# Designing an antibody Fv against an HxlR family regulator

The target is an HxlR family transcriptional regulator from Actinomycetes.

Target sequence: MVTKQFEGLPEDADLRRADSLAREIFSDIANKWALLIIEALSERTLRFNELRTEVQGISHKMLTQNLRMLERNGLVEREVYPTVPPRVEYTLTEPGQGLRATVDAMCDWTQRYLRDIEAARRR

Starting Fv, numbered sequentially along each chain: VH: QVQLKESGPGILQPSQTLSLTCSFSGFSSKLSSTITSWIRQPSGKGLEWLAHILFENLKSYNPSLKSRLKISKDTSNNQVFLKITSVDTADTATYYCVQIQRQYWGQGTSVTVSS VL: DIVLTQSPGSLAVSLGQRATISCRASESVYSFYGARFHWYQQKPGQPPKLLIYRARFRDSGIPDRFSGSGSRTDFTLTINPVEADDVATYYCQQSLGFIYTFGAGTKLEIK

Predicted complex (target, then binder):
Amino acid sequence: MVTKQFEGLPEDADLRRADSLAREIFSDIANKWALLIIEALSERTLRFNELRTEVQGISHKMLTQNLRMLERNGLVEREVYPTVPPRVEYTLTEPGQGLRATVDAMCDWTQRYLRDIEAARRR
Amino acid sequence: QVQLKESGPGILQPSQTLSLTCSFSGFSSKLSSTITSWIRQPSGKGLEWLAHILFENLKSYNPSLKSRLKISKDTSNNQVFLKITSVDTADTATYYCVQIQRQYWGQGTSVTVSS
Amino acid sequence: DIVLTQSPGSLAVSLGQRATISCRASESVYSFYGARFHWYQQKPGQPPKLLIYRARFRDSGIPDRFSGSGSRTDFTLTINPVEADDVATYYCQQSLGFIYTFGAGTKLEIK
Repeated sequence: MVTKQFEGLPEDADLRRADSLAREIFSDIANKWALLIIEALSERTLRFNELRTEVQGISHKMLTQNLRMLERNGLVEREVYPTVPPRVEYTLTEPGQGLRATVDAMCDWTQRYLRDIEAARRR
Repeated sequence: QVQLKESGPGILQPSQTLSLTCSFSGFSSKLSSTITSWIRQPSGKGLEWLAHILFENLKSYNPSLKSRLKISKDTSNNQVFLKITSVDTADTATYYCVQIQRQYWGQGTSVTVSS
Repeated sequence: DIVLTQSPGSLAVSLGQRATISCRASESVYSFYGARFHWYQQKPGQPPKLLIYRARFRDSGIPDRFSGSGSRTDFTLTINPVEADDVATYYCQQSLGFIYTFGAGTKLEIK
């Protein structure tokens, strides 16, 4: 049946892309800077220097690299306003807010089982 | 410059549904990217949060009022809506809408539920 | 629900002196990266205005005589020195899990 050749259902192809993408995103955000930036933006739209203040200890280079990665992954939106000098602001996107909620749930899990996890790691 | 304005009925009777509208004007970052909240304040009293809408499929409600609240948005018209069903006199307050990320507050709209 | 207990309910402070307002949370207000805890100022006839976010960061345009501190469940807003423009009601607020609760407020007056 050549005319009805279906290279995986659209639903199946979407699931495979989602699984591959999840692995890439988890790899990209598996650092404290990315997670701190997501939290700082969870309730606020911030400029670069405001983010540096909130994410204490982050270098200019690390903030730049992480913001580019987050923007590339569609988790952060960069907006440029035509002021003098130009005002650049960062906001979480809808996928970014979804990921932030997932990170919060992971943190809740860690807090809930802290004693058990610490005990296991001390062996 | 972004402005928020609340509008509502002013006066209601008990058991009616309170419908509130928050309208955004001025510079518009996309309404679809903003967090809009409703917060109320009875005269001479403190603040009570009611609801957030982040996106149509991502909303948050005050747990003690959740069964009576519905929040929604219309990004085409830059509006956010709140409904509160089965009002009583305890719902008498000034109602504010707020864009959380930049802390833009409306001036508030007064609602009185008279018995 | 996380309950915020604010104290005192009101306070009168001389111009140029320090004002201290406390807020206690019934349970932790910390996410993975810090406190989801904030301070607002409200003057009569106006909407609330954010002063301090994440317990210690001043919002844009807030003078440095406003400062926030605290940890775990006990938080403090300090105004030093107090000026006439600071006559207002101050609210603590927590935002953990995108569920907001407010303290009952502290009314600051000049004596």

Every structure and outcome here comes from computation, with no affinity measured.

## 1. VL G34M

The predicted verdict on VL G34M is improved binding. This CDR-L1 glycine has no steady target contact, whereas methionine packs against target Leu36, Glu39 and Ala40. A flexible, nonpolar side chain plausibly fills unused space along this helix. Other contacts shift too: VL Tyr33 leaves target Leu36 and Glu39, while VL Tyr53 gains target Leu46. This variant becomes the incumbent, the best design so far.

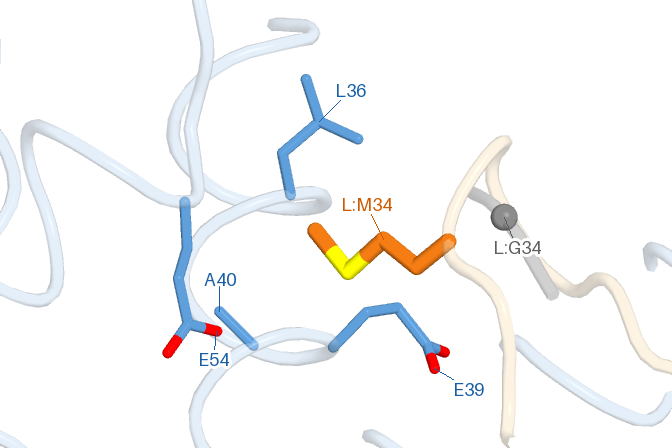
VL G34M beside target Leu36, Glu39, Ala40 and Glu54, with the old side chain gray, the new one orange and target residues blue. In every panel, a dashed line is a polar contact in that particular model; only those that persist from model to model count as bonds in the text.

## 2. VL R36Y and VL F98L

Computationally, the binder carrying VL R36Y and VL F98L binds less favorably than the incumbent. In CDR-L1, tyrosine hydrogen-bonds to target Glu39 and Ser42 but cannot reproduce arginine's salt bridge to Glu39. In CDR-L3, phenylalanine lies against target Ser42, Glu43 and Arg100, while leucine only grazes Arg100. Lost charge pairing, lost packing or both could be responsible. Neither replacement is kept.

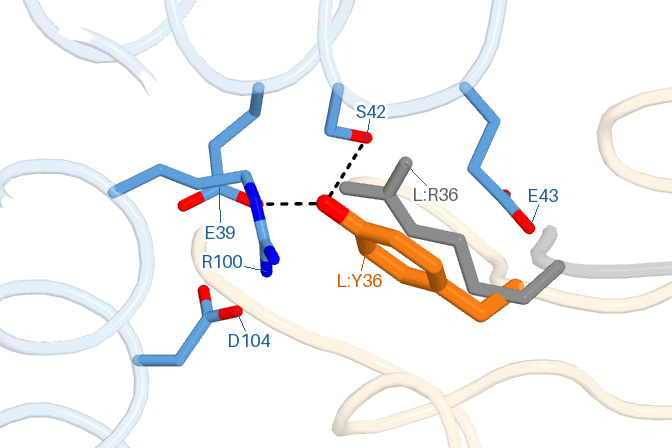
VL R36Y with target Glu39, Ser42, Glu43, Arg100 and Asp104.

## 3. VL H38R

VL H38R reduces predicted target engagement relative to the incumbent. The CDR-L1 histidine scarcely reaches target Glu43, and arginine forms a salt bridge with it. VH Lys30 also pairs with target Glu79, although VL Tyr53 loses target Leu46. These mostly attractive changes do not explain the decline. Perhaps the longer side chain is hard to accommodate here. Histidine stays.

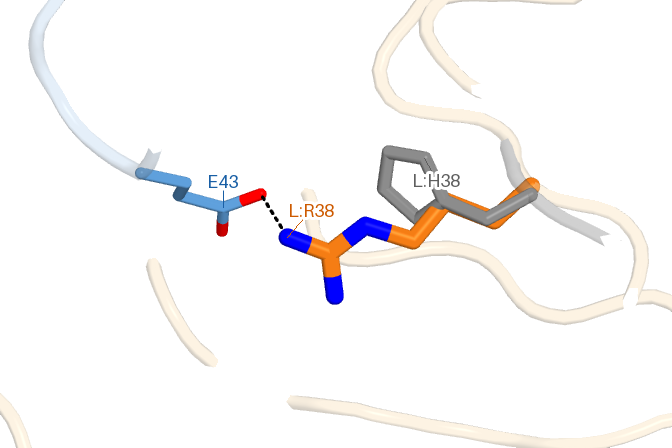
VL H38R with target Glu43.

## 4. VH S33N

The modelled interaction made by the VH S33N variant keeps about the strength of the incumbent. Serine, in CDR-H1, only brushes target Glu77, Thr91 and Leu92. Asparagine hydrogen-bonds to target Glu77 and the Glu94 backbone, and packs on Thr93. The new bonds may merely replace ones made with water. Serine is retained.

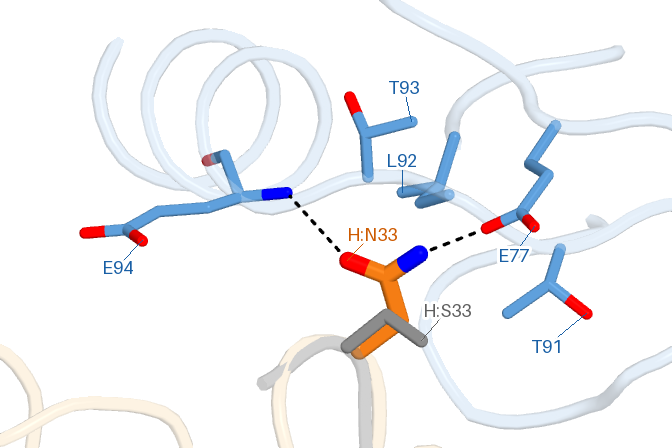
VH S33N with target Glu77, Thr91, Leu92, Thr93 and Glu94.

## 5. VH S33Y

For VH S33Y, the computed verdict is essentially unchanged binding. Tyrosine turns serine's glancing contacts into a hydrogen bond with target Glu77 and packing against Glu77 and Thr93. With both an amide and a large ring tolerated, this position appears roomy and undemanding. The incumbent stands.

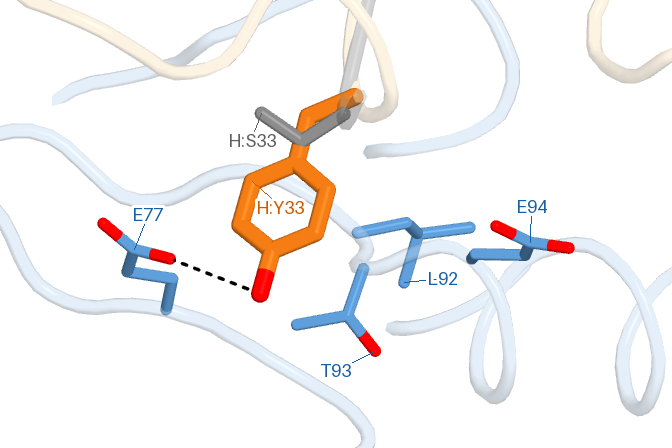
VH S33Y with target Glu77, Leu92, Thr93 and Glu94.

## 6. VH R102H

In the model, the binder carrying VH R102H binds comparably to the incumbent. The CDR-H3 arginine forms salt bridges with target Glu79 and Glu89, hydrogen-bonds to Tyr81, and packs on Thr45 and Tyr81. Histidine retains only the Thr45 packing and a hydrogen bond to Glu89, while VH Phe55 gains target Thr93. The salt bridges may be worth less than they look, as is common near solvent. Arginine remains.

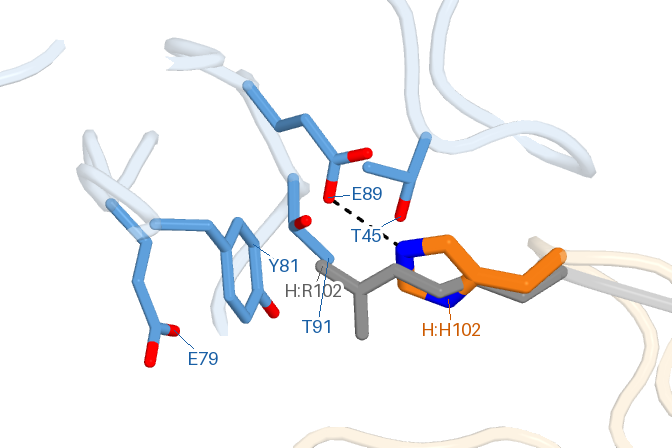
VH R102H with target Thr45, Glu79, Tyr81, Glu89 and Thr91.

## 7. VL R36Y and VL F57T

Together, VL R36Y and VL F57T lower predicted engagement. VL Tyr36 hydrogen-bonds to target Glu39 and packs on Glu43, but the Glu39 salt bridge and Ser42 hydrogen bond are gone. In CDR-L2, threonine trades phenylalanine's packing on target Thr53 and Glu54 for a hydrogen bond to Glu54. Both variants containing R36Y fall behind, which suggests the positive charge matters, but each also removes an aromatic contact. Both replacements are dropped.

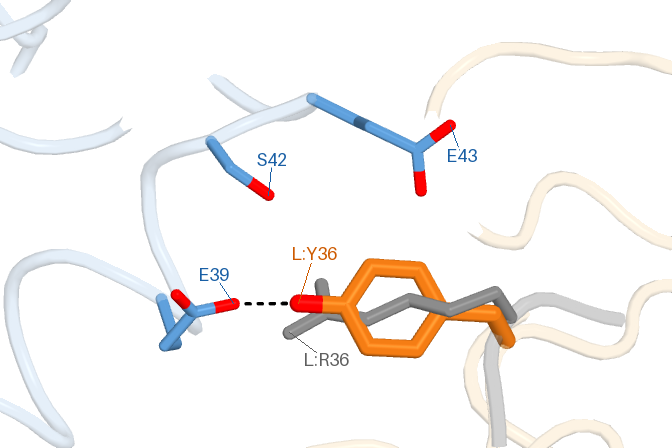
VL R36Y with target Glu39, Ser42 and Glu43.

## 8. VL Y53L

The interaction made by the VL Y53L variant is predicted to be about as strong as the incumbent's. This framework tyrosine packs on target Arg44, Leu46 and Glu54 and hydrogen-bonds to Glu54. Leucine keeps only Arg44. However, VH Gln101 and VH Gln103 gain contacts with that same arginine, which may compensate. Tyrosine stays.

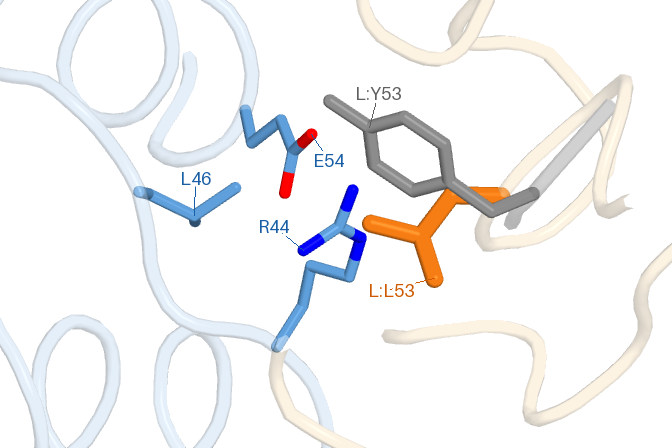
VL Y53L with target Arg44, Leu46 and Glu54.

## 9. VH F55Y and VL Y100L

The modelled verdict on VH F55Y with VL Y100L is reduced binding. In CDR-H2, tyrosine packs on target Glu94 just as phenylalanine does. In CDR-L3, leucine loses tyrosine's faint contact with target Glu43. Such small differences neither explain the decline nor show which replacement causes it. The pair is discarded.

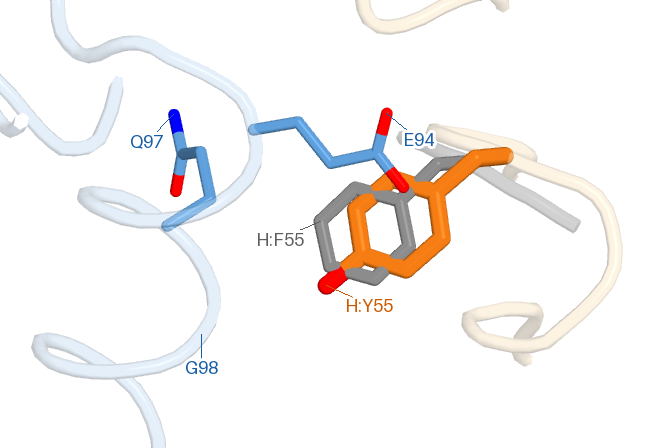
VH F55Y with target Glu94, Gln97 and Gly98.

## 10. VL F98Y

Computationally, the binder carrying VL F98Y binds less well than the incumbent. Tyrosine hydrogen-bonds to the target's Ser42 backbone and Gln97. It still packs on Arg100, but no longer on Ser42 or Glu43. Elsewhere, VH Leu58 loses target Gln97 and VL Tyr53 loses target Leu46. Satisfying the hydroxyl may pull the ring out of a better packing position. Phenylalanine is kept.

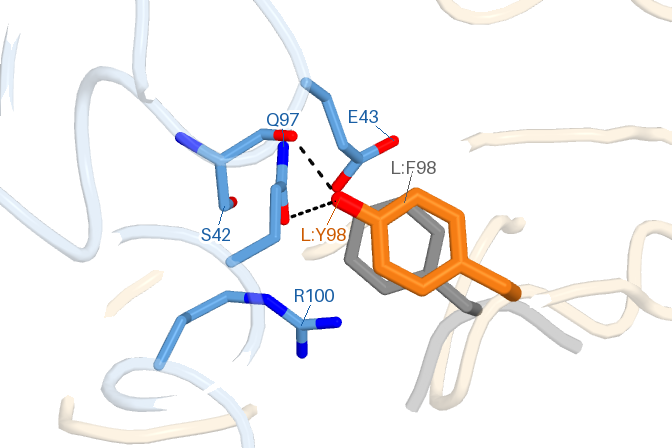
VL F98Y with target Ser42, Glu43, Gln97 and Arg100.

## 11. VH F55N

VH F55N improves predicted target engagement over the incumbent. Phenylalanine merely rests against target Glu94, whereas asparagine hydrogen-bonds to it. VH Ser33 also settles against target Thr93. A compact amide probably suits this acidic neighbor better than a bulky ring, which fits the earlier tyrosine only packing there. This variant is the new incumbent, carrying VL G34M and VH F55N.

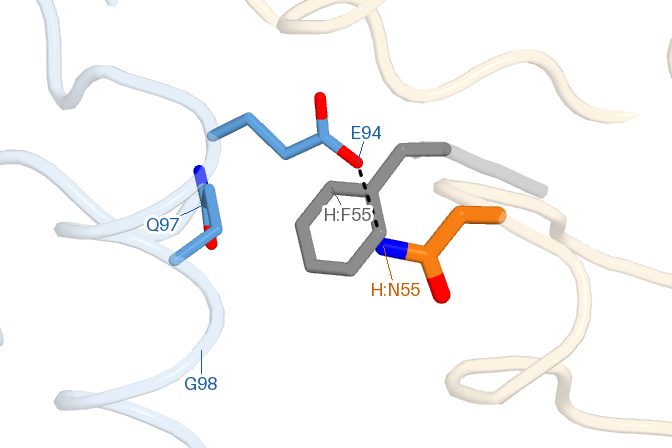
VH F55N with target Glu94, Gln97 and Gly98.

## 12. VH I100L

The computed interaction of the VH I100L variant roughly matches the incumbent's in strength. Isoleucine and leucine both just skim target Glu43 from CDR-H3, so moving the side chain's branch point apparently changes little. Isoleucine stays.

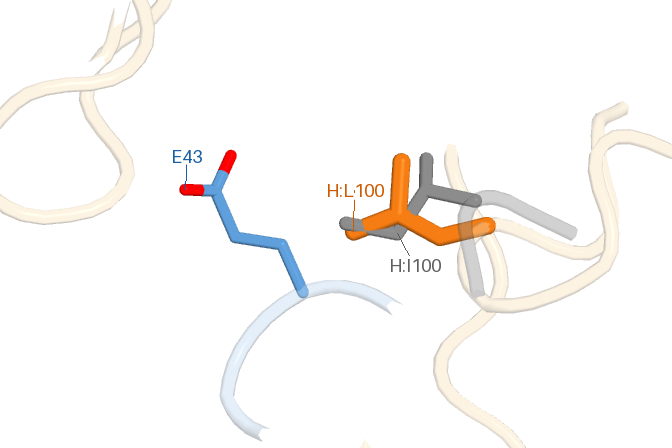
VH I100L with target Glu43.

## 13. VL S31R and VL F32L

The predicted verdict on VL S31R with VL F32L is improved binding. In CDR-L1, serine has no steady contact, while arginine forms salt bridges with target Asp104 and Asp108 and packs on Glu39, Asp104 and Cys107. Next door, leucine keeps phenylalanine's contacts with target Glu39 and Cys107, exchanging Leu36 and Val103 for Leu35.

VL Arg36 gains a salt bridge to target Asp104 while losing one to Glu43, and VL Met34 reaches target Val55. Charge pairing with the acidic helix is an appealing explanation, and the smaller leucine may make room for it, but neither replacement is tested alone. Both join the incumbent.

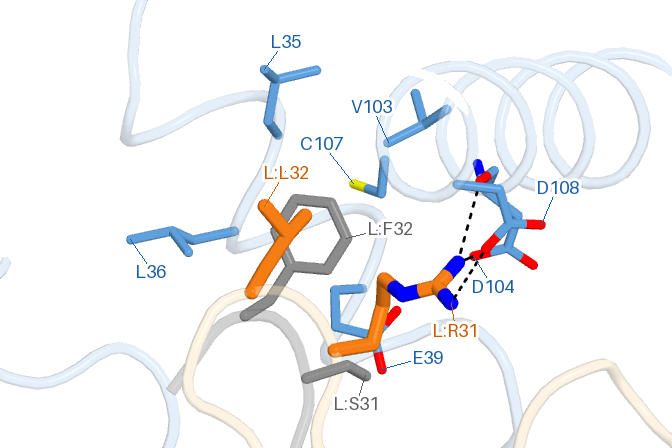
VL S31R and VL F32L with target Leu35, Leu36, Glu39, Val103, Asp104, Cys107 and Asp108.

## 14. VH T36V

In the calculations, the binder carrying VH T36V binds comparably to the incumbent. Neither threonine nor the similarly shaped valine steadily contacts the target from this CDR-H1 position. VH Leu58 slips off target Ala101 with no evident cost. Threonine remains.

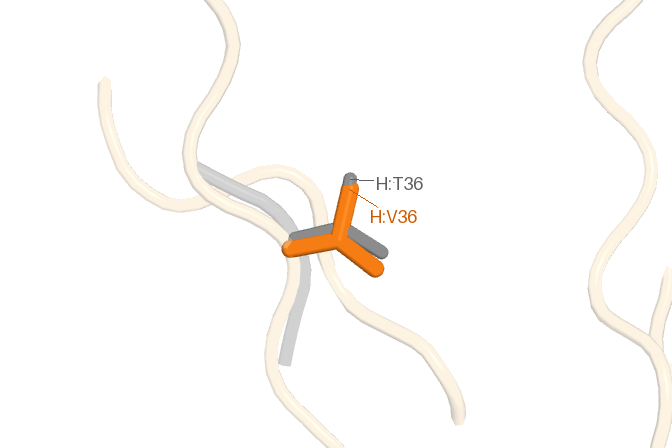
VH T36V, with no target residue near enough to be drawn.

## 15. VL Y100F

With VL Y100F, predicted engagement is comparable to the incumbent's. Either ring makes only marginal contact with target Glu43, so the hydroxyl seems dispensable. This does not settle whether the earlier leucine, which removes the ring altogether, is harmful. Tyrosine stays.

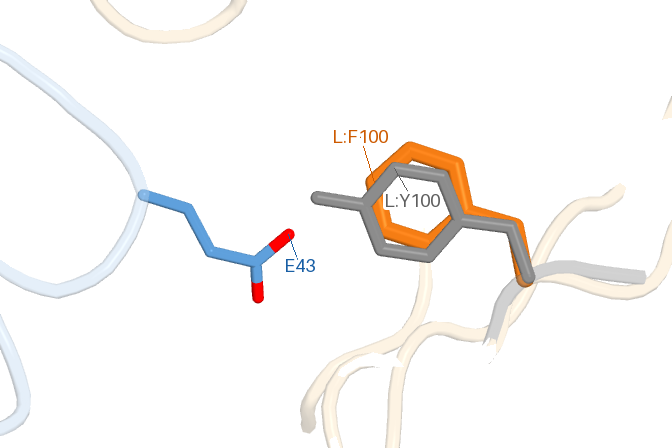
VL Y100F with target Glu43.

## What this target wants from a binder

The best design is variant 13, combining VH F55N with VL S31R, F32L and G34M. Its modelled interface is confident, and its predicted binding is far better than the starting Fv's.

Final sequence: VH: QVQLKESGPGILQPSQTLSLTCSFSGFSSKLSSTITSWIRQPSGKGLEWLAHILNENLKSYNPSLKSRLKISKDTSNNQVFLKITSVDTADTATYYCVQIQRQYWGQGTSVTVSS VL: DIVLTQSPGSLAVSLGQRATISCRASESVYRLYMARFHWYQQKPGQPPKLLIYRARFRDSGIPDRFSGSGSRTDFTLTINPVEADDVATYYCQQSLGFIYTFGAGTKLEIK

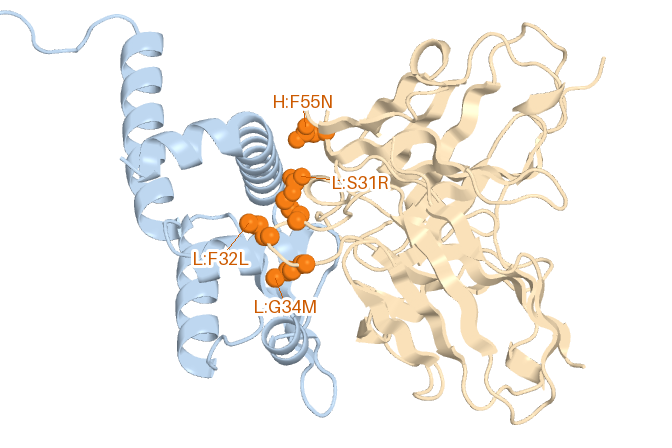
The whole final complex, with the target pale blue, the binder pale orange and side chains that differ from the start as orange spheres.

The predictions favor a CDR-L1 that combines positive charge with nonpolar packing. Arginines at VL 31 and 36 meet target Glu39, Asp104 and Asp108, while VL Leu32 and VL Met34 cover the surface around target Leu35, Leu36, Ala40 and Cys107. Of these positions, only VL 34 is tested in isolation.

They also favor a small hydrogen-bonding side chain at VH 55, facing target Glu94, and phenylalanine at VL 98, against target Ser42, Glu43 and Arg100. Further support comes from VL Phe57 on target Thr53 and Glu54, and from untested contacts: VL Arg54 pairs with target Glu39 and Glu54, VL Asp59 pairs with target Arg44, and VH Gln101 bonds backbone to backbone with target Thr45.

The replacements tried at VH 33, 36, 100 and 102 and VL 53 make little predicted difference, as does phenylalanine at VL 100. The models argue against arginine at VL 38, tyrosine at VL 98, and giving up VL Arg36 together with an aromatic contact. An added salt bridge or hydrogen bond is no guarantee of better predicted binding, so check what packing is lost in making it.